Minibinder variants against small ribosomal subunit protein bS6

The target was small ribosomal subunit protein bS6 from the Patescibacteria group.

Target sequence: MKENKIKYQIVVVLDPKVEKKEVFIDKIGDFIDGMGAKVAKKENLGTKELAYEIKENNKADFWILNVESEKNLKFNDFNVFLNREVNVIRYLILK

Starting binder sequence: SEEERETLELKNSVFRFLDLLGPGLSTEEIDEINNSILSEIKDKKMAREILAYVRKKIQEVKDEKERRKMLAMVEKAMEKLEAQ

All structures and binding outcomes described here were predicted by computer, and none was measured.

The first variant changed binder P to S at position 23, and the modelled interface deteriorated sharply. P23, in helix 1, had rested against target A51, whereas the serine variant could not be placed reliably on the target. The proline ring may have supplied both a nonpolar contact and a constraint on the local backbone. The starting design remained the running best.

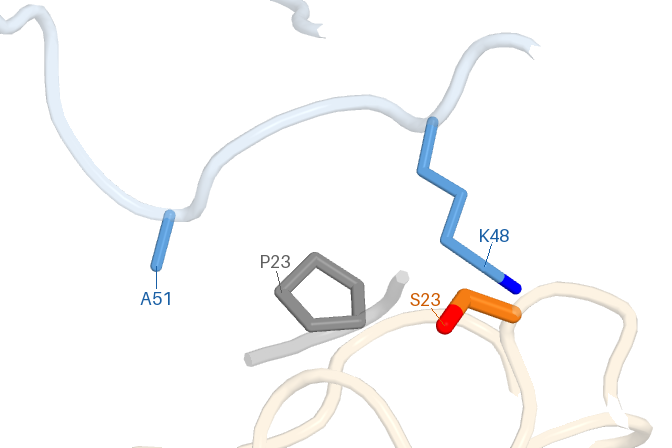
P to S at position 23, overlaid on the earlier pose, with the old side chain in gray, the new one in orange and target K48 and A51 in blue. Here and below, any dashes link polar atoms that lie close in one sampled model; only those that persist from model to model count as bonds in the text.

Mutating E to I at position 29, in helix 2, improved the modelled interface greatly. The glutamate had touched target L45 and formed a salt bridge with K48, while isoleucine settled against V11, L45 and F62 on the target's strands. Binder F17 shifted from target F62 toward V13 and R90, binder R16 met target R90, and binder E2 lost its salt bridge to target K74. Covering the hydrophobic patch was probably worth more than the lost charge pairs. This variant became the running best.

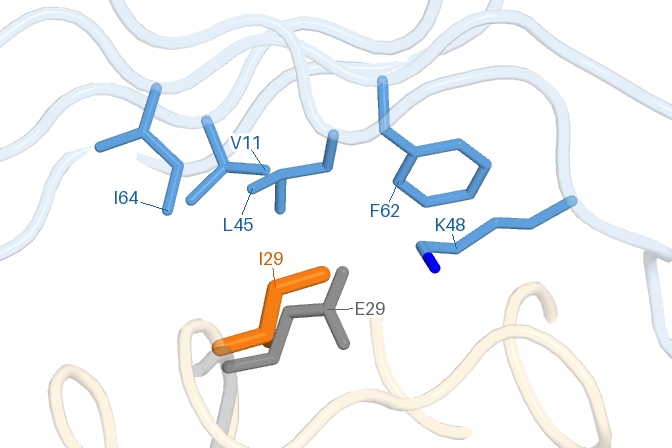
E to I at position 29, with target V11, L45, K48, F62 and I64.

With G to L at position 24, the modelled interface deteriorated badly. The glycine's backbone had been hydrogen bonded to that of target E49, and leucine left no dependable binding pose. Such a close approach likely left little room for a side chain, so glycine stayed.

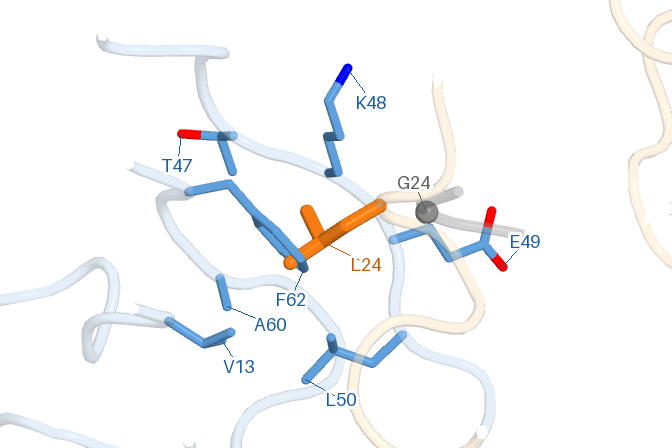
G to L at position 24, overlaid on the earlier pose, with target residues including K48, E49, L50 and F62.

The mutation F to W at position 17 caused a large deterioration and was dropped. From helix 1, F17 had contacted target V11, V13, R90, Y91 and L92, but the placement of the tryptophan variant was uncertain. The larger indole may not have fitted this surface.

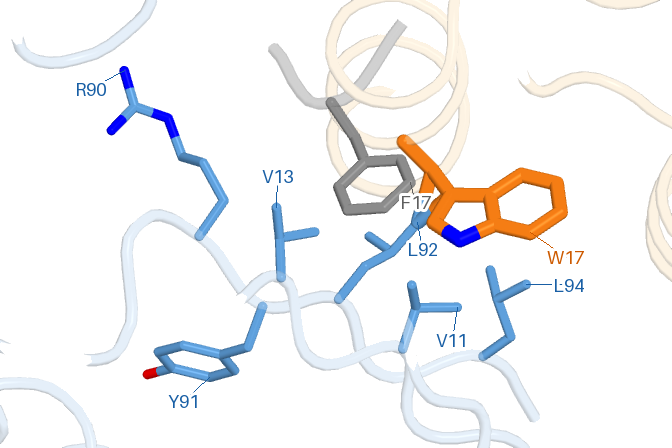
F to W at position 17, with target V11, V13, R90, Y91 and L92.

After V to A at position 14, the modelled interface was much worse. Valine had leaned on target L92, which alanine hardly reached, although binder R16 gained a backbone hydrogen bond to target R90. Lost hydrophobic bulk, at the interface or within the binder, was a plausible cause. Valine was retained.

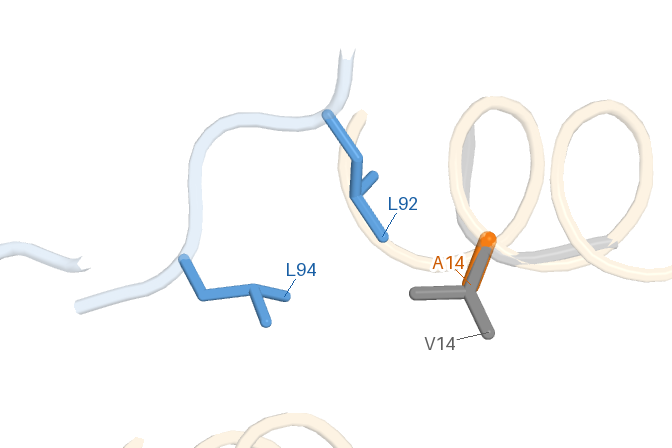
V to A at position 14, with target L92 and L94.

One variant combined E to K at position 28 with E to A at position 32, and the modelled interface improved. Binder K28 kept the contact with target L45 and added a salt bridge to target E43, while binder A32 lay against target Q9 as the glutamate had. Binder S39 also gained a hydrogen bond to the backbone of target K95. Reversing the charge near E43 made chemical sense, but neither mutation was tested alone. Both entered the running best.

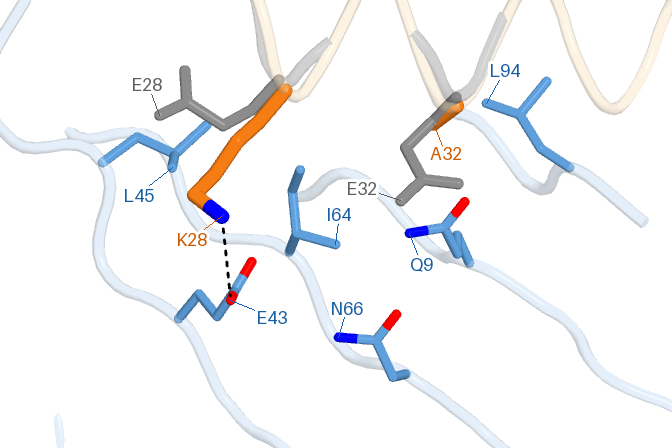
E to K at position 28 and E to A at position 32, with target residues including Q9, E43 and L45.

Changing I to Y at position 29 made the modelled interface deteriorate steeply. Tyrosine still met target V11 and L45 but exchanged F62 for I64. Meanwhile binder V14 lost its contact with target L92, and binder F17 those with target V13 and R90. The bulky ring may have displaced helix 1, and isoleucine was kept.

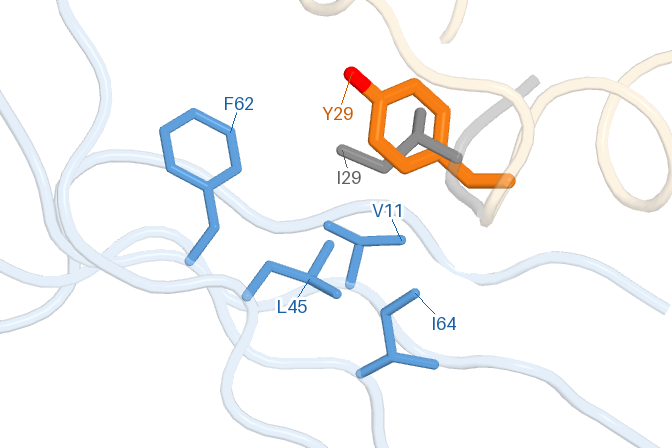
I to Y at position 29, with target V11, L45, F62 and I64.

With L to A at position 21, the modelled interface improved. Both side chains contacted target F62. Binder R16 gained a backbone hydrogen bond to target R90, while binder V14 eased away from target L92 and binder F17 from target R90 and Y91. A smaller residue may have let helix 1 sit more comfortably, though these mixed changes did not clearly explain the gain. A21 was carried forward in the running best.

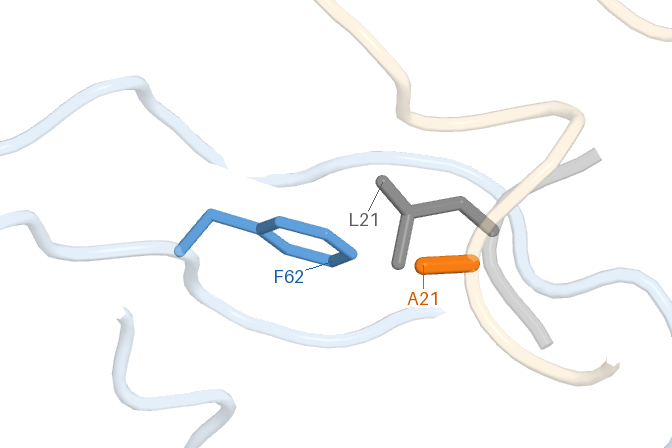
L to A at position 21, with target F62.

The mutation E to K at position 40 left the modelled interface essentially unchanged and was not adopted. Either residue lay against target K95 without a salt bridge, suggesting that charge mattered little here.

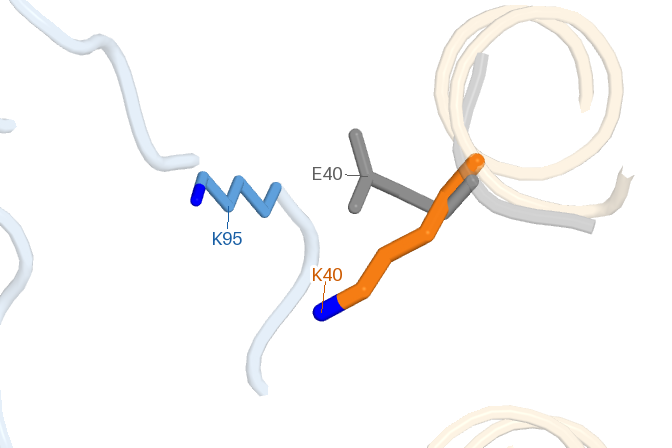
E to K at position 40, with target K95.

Going from A to V at position 32 made no appreciable difference. Valine kept the contact with target Q9 and reached target L94, and binder K28 picked up target I64. The added contacts brought no predicted benefit, so alanine remained.

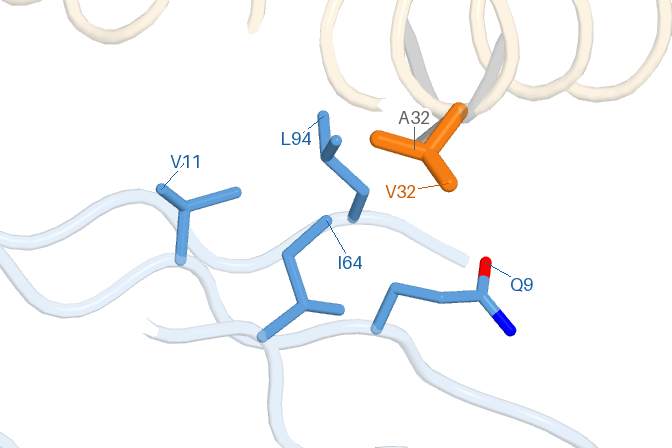
A to V at position 32, with target Q9, V11, I64 and L94.

After S to A at position 13, the modelled interface held steady. Both residues only grazed target L92, so the hydroxyl appeared to contribute little. The running best kept serine.

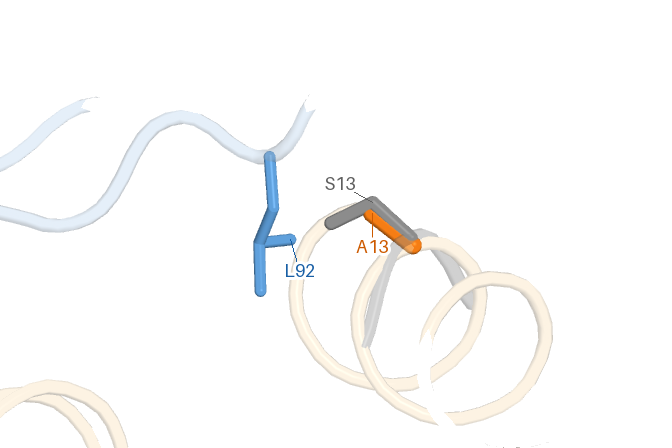
S to A at position 13, with target L92.

A variant with F to M at position 17 came out level with the running best. Methionine preserved the contacts with target V11, V13 and L92 and traded F62 for R90 and Y91, while binder V14 regained target L92. A flexible hydrophobic chain could presumably adapt to a space that had not suited the larger, rigid tryptophan. F17 stayed.

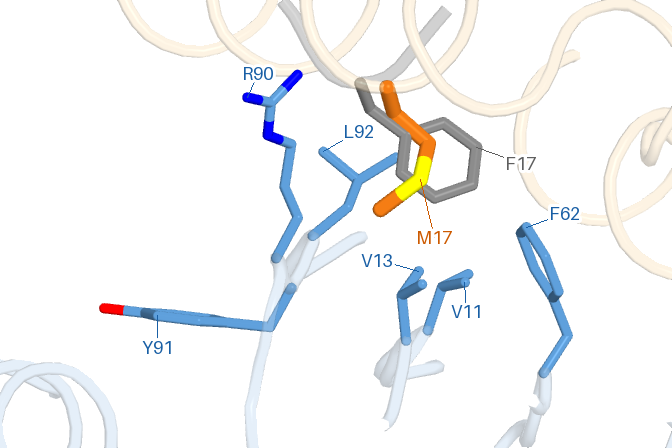
F to M at position 17, with target V11, V13, F62, R90, Y91 and L92.

Pairing V to I at position 14 with S to T at position 36 left the modelled interface much as it was. Isoleucine made fuller contact with target L92, which valine by now only brushed. Threonine, like serine, touched target L94 and hydrogen bonded to the backbone of target K95, and binder K28 lost its contact with target L45. These conservative mutations seemed tolerated together, but neither was carried forward.

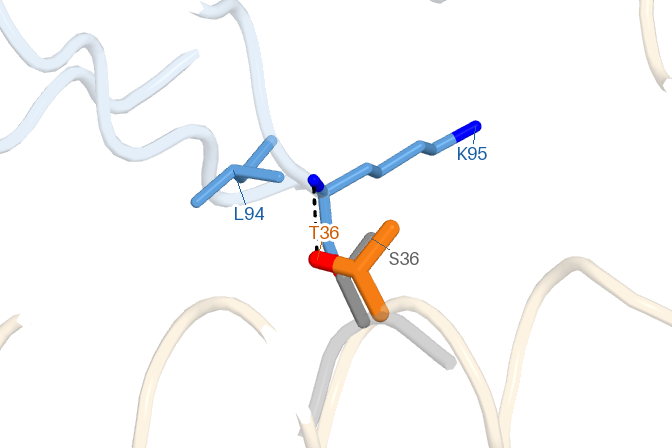
S to T at position 36, with target L94 and K95.

Mutating I to Y at position 33 led to a severe deterioration. Both residues contacted target L92 and L94, and binder V14 even regained L92, so the contacts did not account for the result. A large ring with a polar hydroxyl may have sat poorly against the two leucines. The mutation was discarded.

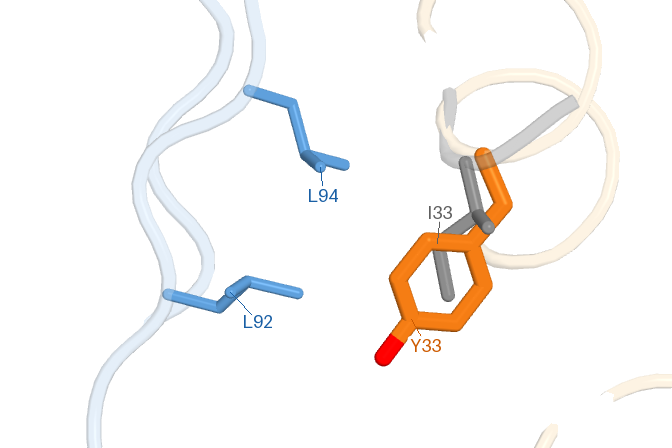
I to Y at position 33, with target L92 and L94.

With K to N at position 28, the modelled interface neither improved nor deteriorated noticeably. Asparagine replaced the salt bridge to target E43 with a hydrogen bond, stayed against target L45 and removed a positive charge near target K41. A neutral polar partner for E43 apparently served about as well. The running best retained lysine.

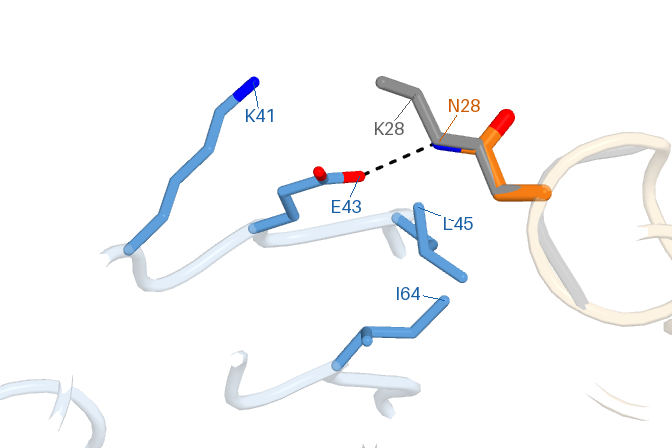
K to N at position 28, with target K41, E43, L45 and I64.

Changing R to W at position 16 had little effect on the modelled interface. Tryptophan kept the contact and backbone hydrogen bond with target R90, removed the like charge beside it and added a contact with target Y91. The backbone interaction may have mattered more than the side chain, and arginine remained.

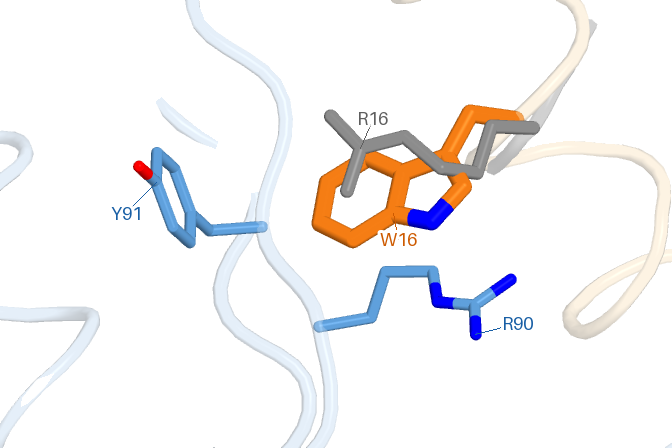
R to W at position 16, with target R90 and Y91.

The best design overall carried L to A at position 21, E to K at position 28, E to I at position 29 and E to A at position 32. Its modelled interface was greatly improved over the start and was predicted with confidence.

Final binder sequence: SEEERETLELKNSVFRFLDLAGPGLSTKIIDAINNSILSEIKDKKMAREILAYVRKKIQEVKDEKERRKMLAMVEKAMEKLEAQ

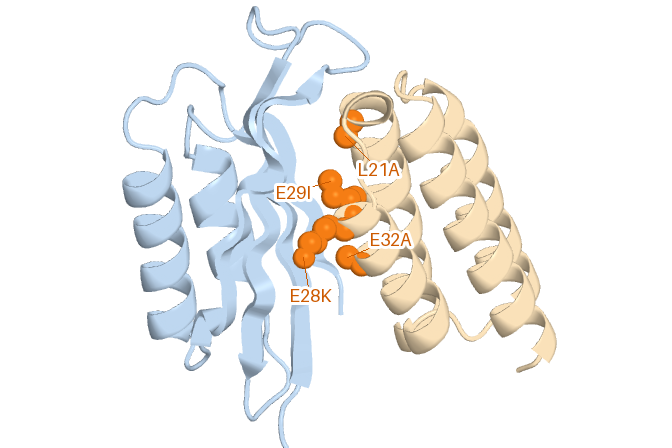
The whole final complex, with the target in pale blue, the binder in pale orange and the side chains that differ from the start as orange spheres.

Overall, the predictions favored a binder that covered the target's hydrophobic strands with nonpolar side chains of fitting size. That meant isoleucine at binder position 29 against target L45 and F62, isoleucine at 33 against target L92 and L94, and phenylalanine or methionine at 17 against target V11, V13 and L92. They also favored alanine over leucine at binder position 21, valine or probably isoleucine at 14, and binder P23 and G24 beside target E49 to A51, where binder L20 and G24 made backbone hydrogen bonds.

Polar contacts allowed more latitude: lysine or asparagine at binder position 28 for target E43, and a small hydroxyl side chain at 36 for the backbone of target K95. Binder positions 13, 16, 32 and 40 tolerated the alternatives tried. The predictions argued against glutamate at 29, tyrosine at 29 or 33, tryptophan at 17, alanine at 14, serine at 23 and leucine at 24.